# A minibinder for Enterococcus faecalis lysozyme

A tryptophan on one of the target's strands stood out at this site, with a glutamate and a phenylalanine of the starting binder both resting against it. The target was lysozyme from Enterococcus faecalis, and the binder was a 69-residue miniprotein.

Target sequence: MKNMGIKGVVVKLTEGTTYKNPLAPSQITNAKKAGLTVSTYHFSWFENQQEAIDQANYYADYAEELGLSQNSVMVNDAETAPMINADATKVSVYFRDQLVKRGFKNVVHYSSASWFNNNWMEYDVLGKENSWVAEWPANPSANNLLHTDTAAWQWSSKGSFDFVPGINFDYNVDYLGRFTNK

Starting binder: QEDDENETPEEHAARKIRRREERERQGGGDDPIDGVQFKSFEDILAYVARHPEKAHQFKDIELFMKPPQ

Predicted starting complex, target first:
């Protein structure tokens, strides 16, 4: 088994306006007990300003219920087709602005490299320092890091540990310390 | 075999959505892990190795590491 030196986690809290992750309280508690830095994400379905505001409020409400600090990182998980049709960058700005109004000032936008490369999620508007990019090379290597000018790179969805077989983990490298510094 | 099993992040996102909808329809509950000392992520892994019914604790969690030196 390869020891990866895991220092942080990002836990799903909400999706849309109708789903709260019922595992989040225990996942956060266990991660904190293990000395990990804890951040969270919202799986985004918004395609206009009002939906972005509603989903930001839904996410912030659950984060407050769970006692998360206003300094914790909040993540816009931008992967759904309705966002592309609605100018994903613009609706992501509405979502971020509402989180900031709720006091959560540390917002990161996650998407695939293709969304950023197609300018659906625009680095010039969102900031590379606020971008978490997924791109999964077949042979990821410490000698070939990708997206090093962004906040973080998701480099695999096939992580495993020998004594916990059958579970695939998403592995991420944190370039700016936003997810791993404490 | 080579790495032609590569799923794109977009394909993965679609499967995540389908799997979540199926779980919600089934009303999945959650039992928190309590009474256990963890000092690292590896301690959580060791616990789940002994208690595989707790493997769901890793669902929808993203793992972060610092860059290699």
């Amino acid at each position: 088994m390869k020891n990866m030196g895991i220092k942080g986690v990002v836990v799903k809290l909400t999706e849309g306006t109708t789903y709260k992750n019922p595992l989040a309280p225990s996942q956060i508690t266990n991660a904190k007990k293990a000395g990990l830095t804890v951040s969270t994400y919202h799986f985004s379905w918004f395609e206009n300003q009002q939906e972005a505001i509603d989903q930001a409020n839904y996410y912030a409400d659950y984060a407050e219920e769970l006692g998360l600090s206003q300094n914790s990182v909040m993540v816009n998980d931008a992967e759904t087709a309705p966002m592309i049709n609605a100018d994903a960058t613009k609706v992501s700005v509405y979502f971020r602005d509402q989180l900031v109004k709720r006091g959560f000032k540390n917002v990161v936008h996650y998407s695939s490299a293709s969304w950023f490369n197609n300018n659906w999620m625009e680095y010039d508007v969102l900031g590379k320092e606020n971008s978490w990019v997924a791109e999964w090379p077949a042979n990821p290597s410490a000698n070939n890091l990708l997206h090093t000018d962004t906040a973080a790179w998701q480099w695999s969805s096939k992580g495993s540990f020998d004594f916990v077989p059958g579970i695939n983990f998403d592995y991420n490298v944190d370039y700016l310390g936003r997810f791993t510094n404490k | 075999q080579e790495d032609d099993e590569n799923e794109t992040p977009e394909e993965h996102a679609a499967r995540k959505i389908r799997r979540r909808e199926e779980r919600e329809r089934q009303g999945g509950g959650d039992d928190p892990i309590d009474g256990v000392q963890f000092k690292s992520f590896e301690d959580i892994l060791a616990y789940v190795a002994r208690h595989p019914e707790k493997a769901h604790q890793f669902k929808d969690i993203e793992l972060f590491m610092k860059p290699p030196q």

All structures and binding outcomes here were computed, and none was measured. Each design was made from the reference, the best binder up to that point, and compared with it. Mutated positions belong to the binder, and their contact partners belong to the target.

## 1. E7T + A49E

Predicted binding was weaker with E7T + A49E. Glu7 had only grazed the target's Trp136, and threonine found no steady partner. Ala49, in the binder's second helix, had packed on Phe163, which glutamate hardly reached. A charge may suit that aromatic surface poorly, but the pose also shifted, and neither mutation was tested alone.

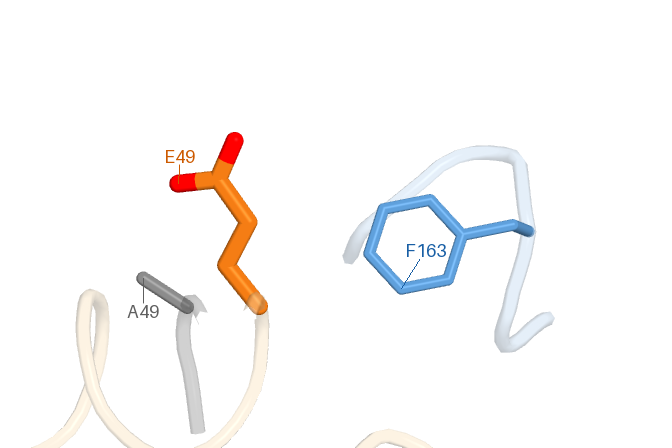
A49E near the target's Phe163, with the old binder laid onto the new pose, the old side chain gray, the new one orange and the target blue. Throughout, dashed lines are the polar contacts of just the one model drawn; only those that persist from model to model count as bonds in the text.

## 2. G35E

G35E left predicted affinity about the same. Neither glycine nor glutamate held a steady contact from this loop position, and the starting binder remained the reference.

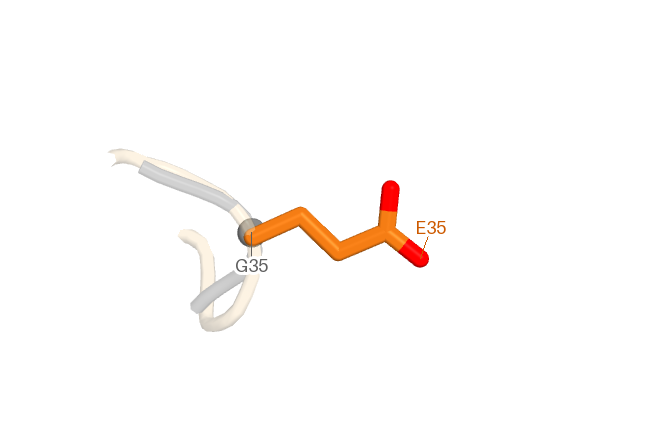
G35E, with no target residue close enough to be drawn.

## 3. F58L

F58L was predicted to improve binding and became the reference. Leucine packed on the target's Ile167 and Phe169, just as this loop's phenylalanine had. The smaller side chain may have fitted the hydrophobic patch more comfortably, though the unchanged partners did not explain the gain.

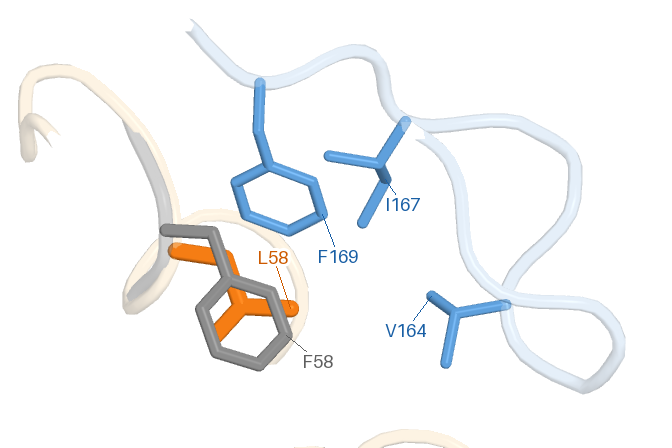
F58L beside the target's Val164, Ile167 and Phe169.

## 4. P32A

The prediction hardly moved with P32A. Proline had rested on the target's Ser26, and alanine only brushed it, suggesting that this loop contact contributed little. The mutation was not kept.

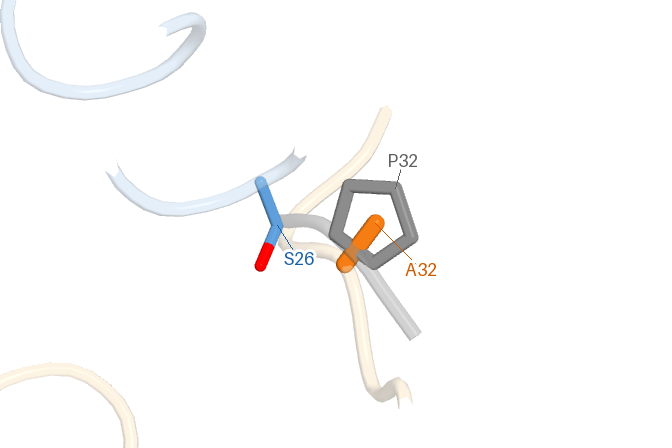
P32A next to the target's Ser26.

## 5. A55K

A55K came out level with the reference and was set aside. Alanine had scarcely met the target's Ile167, whereas lysine packed on it and hydrogen-bonded to the backbone of Pro165. The loss of a backbone bond between binder Ser40 and target Ala34 may have offset this.

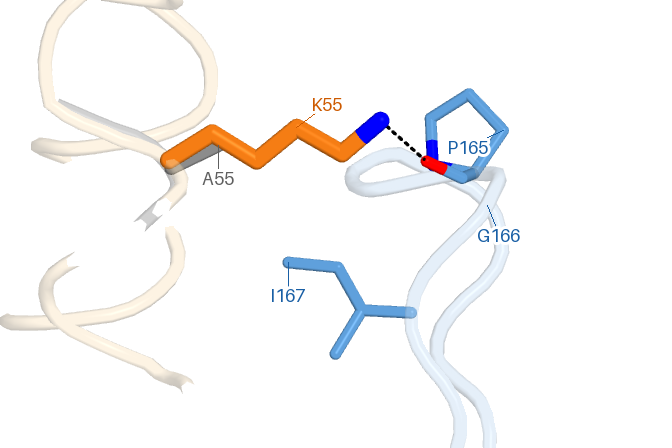
A55K with the target's Pro165, Gly166 and Ile167.

## 6. H56N + E62I

Predicted affinity fell sharply with H56N + E62I. Asparagine gave up most of the loop histidine's packing on the target's Leu23. In the binder's strand, isoleucine kept the backbone pairing with Val10 and the packing on Trp132, but lost the glutamate's hydrogen bonds to Gln154 and Asn172.

Removing the like charge near Asp170 did not rescue the design. Leaving those polar partners facing a hydrocarbon was a plausible cost, although the two mutations could not be separated.

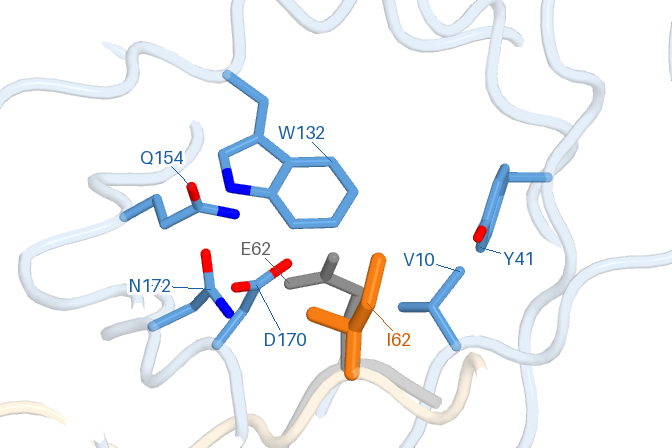
E62I among the target's Val10, Tyr41, Trp132, Gln154, Asp170 and Asn172.

## 7. I17M

With I17M, predicted binding was essentially unchanged. Methionine took over the isoleucine's packing from the first helix onto the target's Phe43 and Trp45, so either hydrophobic side chain seemed to serve. The reference kept isoleucine.

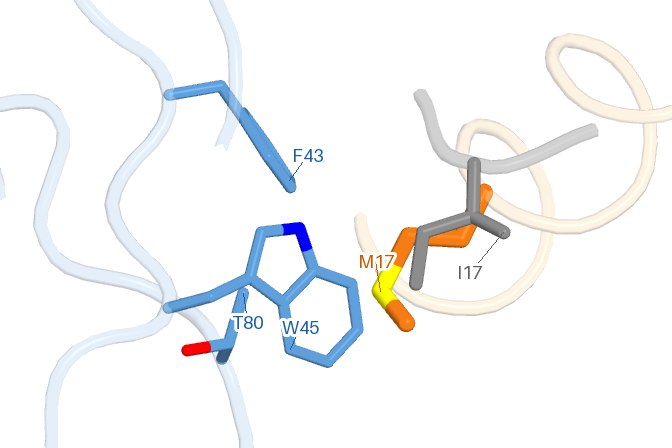
I17M beside the target's Phe43, Trp45 and Thr80.

## 8. P9E

P9E was on a par with the reference by the score and was not adopted. Glutamate retained the proline's packing on the target's Ser112 and added hydrogen bonds to Ser112 and Ser114. Farther along the first helix, binder Arg20 lost its salt bridge to target Glu15, perhaps cancelling the benefit.

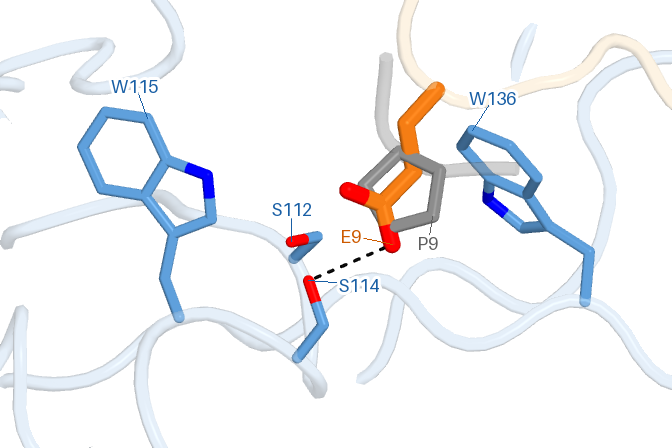
P9E near the target's Ser112, Ser114, Trp115 and Trp136.

## 9. G29E + K59Y

G29E + K59Y came out far ahead in the prediction, and both loop mutations entered the reference. Position 29 still only skimmed the target's Pro22 and Leu23. Tyr59 preserved the lysine's backbone hydrogen bond to Gln27 and added packing on Ile167, which binder Leu58 also contacted. Covering more of that hydrophobic side chain was an attractive explanation, but no design isolated the tyrosine.

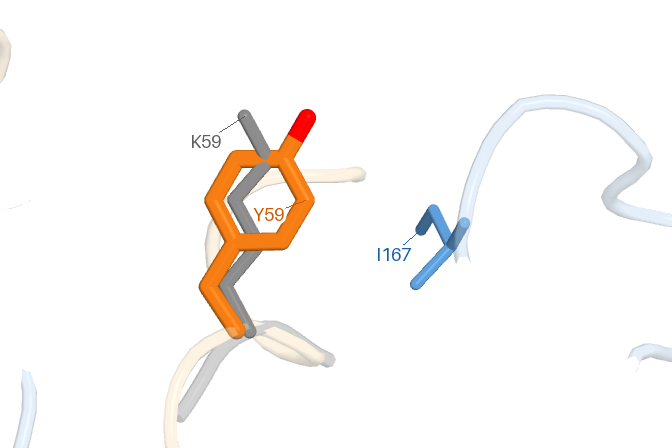
K59Y against the target's Ile167.

## 10. D31N

D31N made no appreciable difference to predicted affinity and was dropped. The loop aspartate had only a glancing contact with the target's Leu23, and asparagine had no steady one, so the charge appeared unimportant.

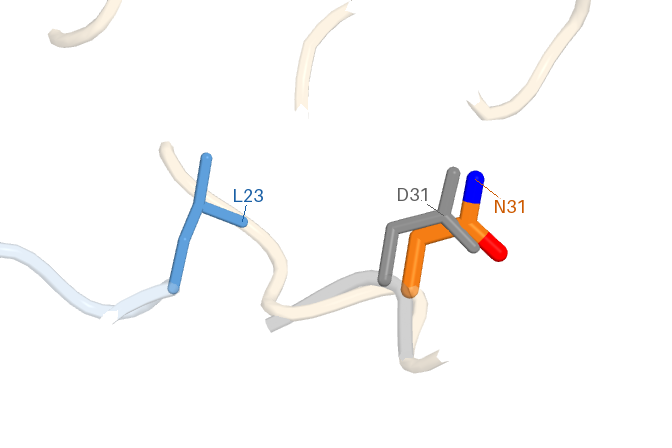
D31N near the target's Leu23.

## 11. I17K

I17K was inferior by the score. Lysine lost the packing on the target's Phe43 and barely reached Trp45. Since methionine had been tolerated here, this aromatic pair probably needed a nonpolar partner more than a branched one.

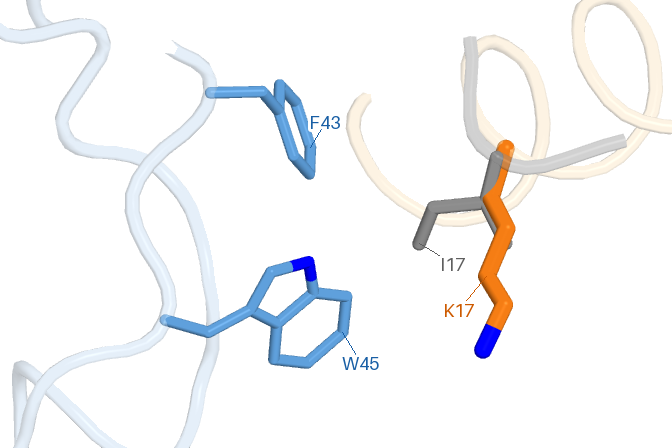
I17K facing the target's Phe43 and Trp45.

## 12. K66P

Predicted affinity rose with K66P, which was carried forward. Just past the binder's strand, lysine had hydrogen-bonded to the target's Thr180 and Asn181, while proline made only light contacts, including Met4 and Trp155. Binder Phe64, however, gained packing on target Ala152, Val173 and Thr180, even as some packing elsewhere was lost. Proline restricts the backbone and may have helped seat the end of the strand.

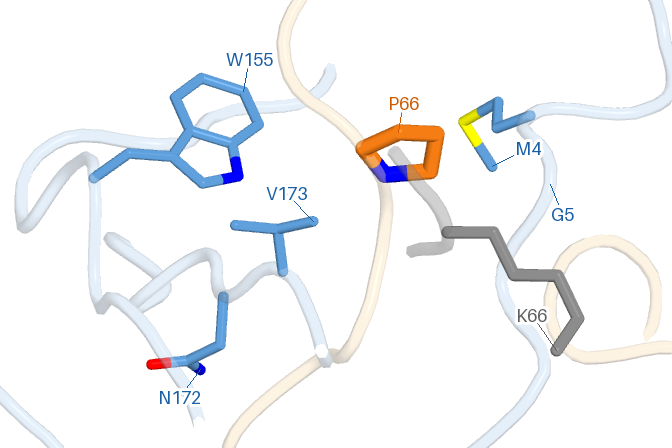
K66P with the target's Met4, Gly5, Trp155, Asn172 and Val173, the old binder laid onto the new pose.

## 13. D3E

D3E was neutral in the prediction and went no further. Near the binder's N terminus, aspartate had brushed the target's Lys158, and the longer glutamate made no lasting contact.

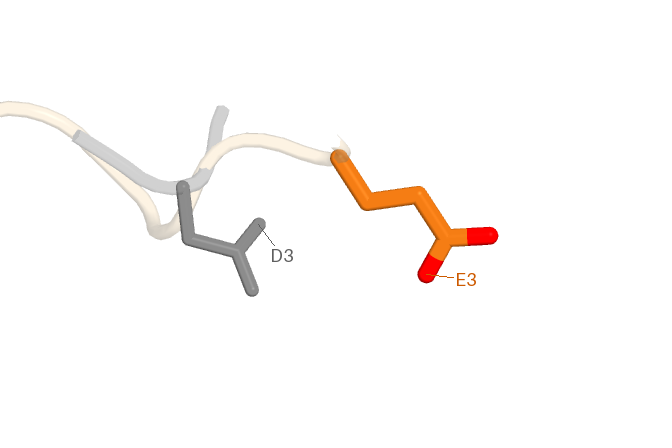
D3E, with the old binder laid onto the new pose and no target residue near enough to draw.

## 14. E42M

Predicted binding held steady with E42M, and the reference stood. In the second helix, methionine traded packing on the target's Asn3 and a hydrogen bond to the Met4 backbone for packing on Phe163, while still touching Met4. The exchange was apparently even.

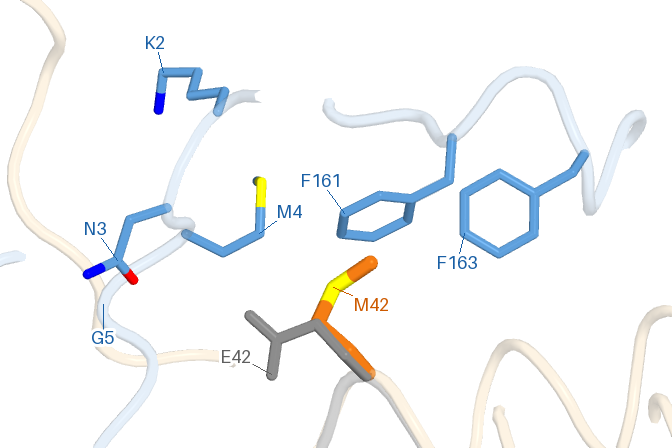
E42M among the target's Lys2, Asn3, Met4, Gly5, Phe161 and Phe163.

## 15. K16R

K16R was predicted to impair binding. Arginine kept the salt bridges from the first helix to the target's Asp77 and Glu79 and added a hydrogen bond to Tyr41. It no longer packed on Glu79, however, and binder His12 lost its hydrogen bond to that residue. The bulkier guanidinium group may have disturbed a network that suited lysine.

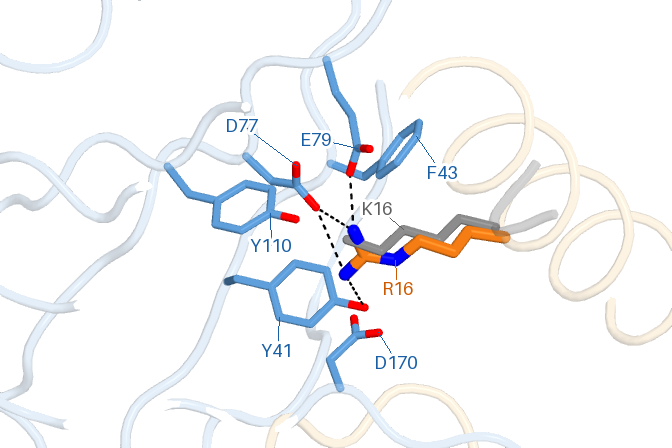
K16R with the target's Tyr41, Phe43, Asp77, Glu79, Tyr110 and Asp170.

## 16. D30E + F41L

D30E + F41L came out behind in the prediction. In the loop, Glu30 stayed on the target's Pro22 and Pro25 but lost the aspartate's hydrogen bonds to Ser26. In the second helix, Leu41 kept the phenylalanine's partners, Ile6 and Leu36, and added Met4. Either the altered loop or the missing aromatic ring could have been responsible.

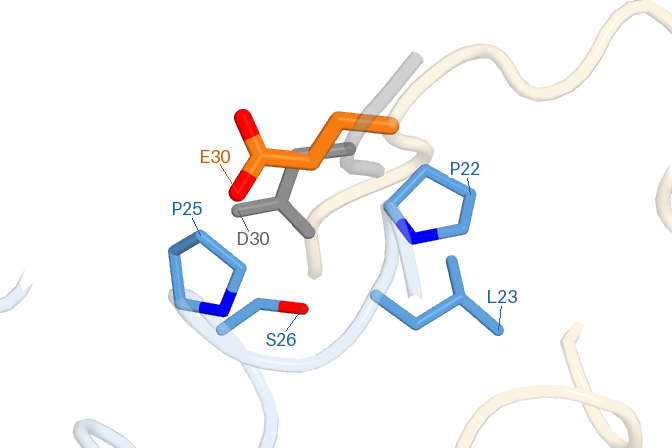
D30E beside the target's Pro22, Leu23, Pro25 and Ser26.

## 17. A13N + R20Y

Predicted binding was much weaker with A13N + R20Y, both in the first helix. Asparagine lost the alanine's close packing on the target's Glu79, and tyrosine stayed on Tyr19 but gave up the salt bridge to Glu15. Binder His12 also parted from target Asp170. The helix seemed less well matched to this acidic surface, though neither mutation could be singled out.

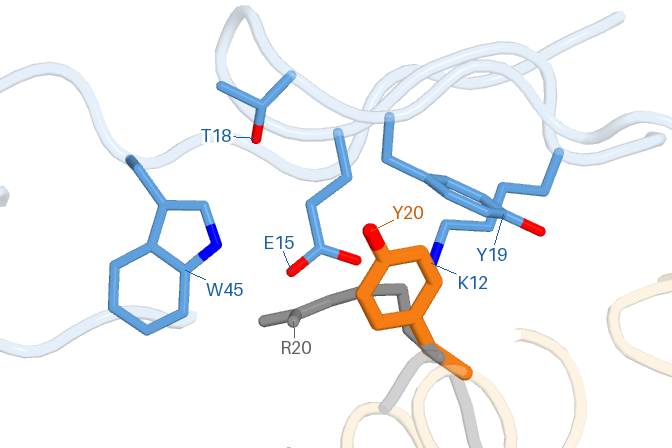
R20Y near the target's Lys12, Glu15, Thr18, Tyr19 and Trp45.

## 18. D30V

D30V roughly matched the reference by the score and was not kept. Valine packed on the target's Pro22 but left Pro25 and Ser26. The aspartate's hydrogen bonds therefore looked dispensable, and their loss alone was unlikely to explain design 16.

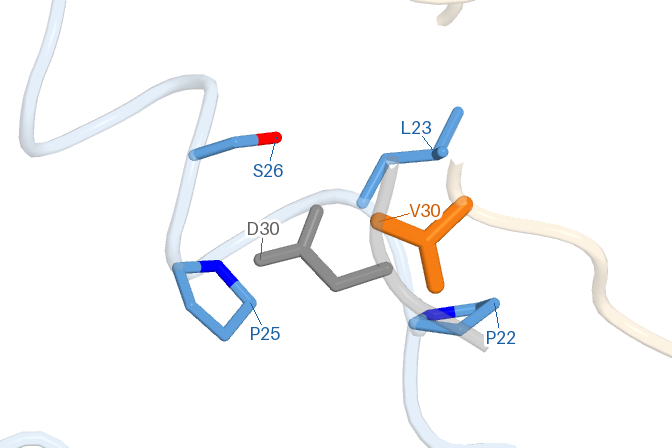
D30V beside the target's Pro22, Leu23, Pro25 and Ser26.

## What the predictions favored

The best binder was design 12, carrying G29E + F58L + K59Y + K66P. Its modelled interface was confident, and its predicted binding was far stronger than that of the starting binder.

Final binder: QEDDENETPEEHAARKIRRREERERQGGEDDPIDGVQFKSFEDILAYVARHPEKAHQLYDIELFMPPPQ

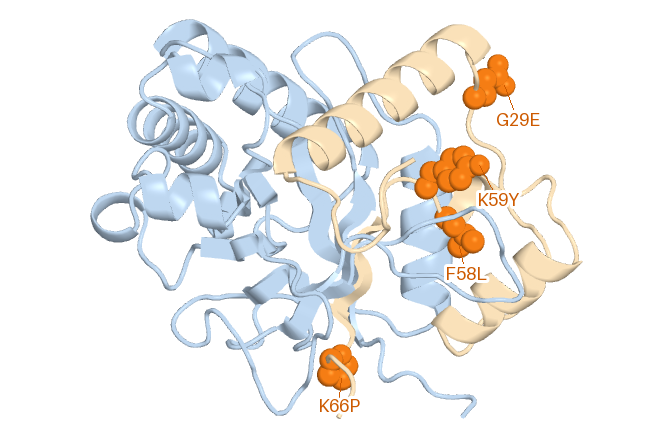
The final complex, with the target pale blue, the binder pale orange and the side chains that differ from the start as orange spheres.

The modelled interface centred on binder residues 60 to 65, whose backbone paired with the target around Val10 and Asn172. Hydrophobic Ile61, Leu63, Phe64 and Met65 packed along this stretch but were never varied. Among them, binder Glu62 supplied hydrogen bonds to the target's Gln154 and Asn172. The predictions favored proline just beyond, at 66, and leucine at 58 against the target's Ile167 and Phe169. Tyrosine at 59 was favored in combination with glutamate at 29.

On the first helix, the predictions favored lysine at 16 for the target's Asp77 and Glu79, and isoleucine or methionine at 17 for its Phe43 and Trp45. Binder positions 3, 9, 30, 31, 32, 35, 42 and 55 tolerated the substitutions tried, and extra hydrogen bonds did not reliably help.

The clearest choices to avoid were arginine at 16 and lysine at 17. On the less certain evidence of paired mutations, the predictions also favored keeping small side chains at binder positions 13 and 49, along with Arg20, Phe41, His56 and Glu62.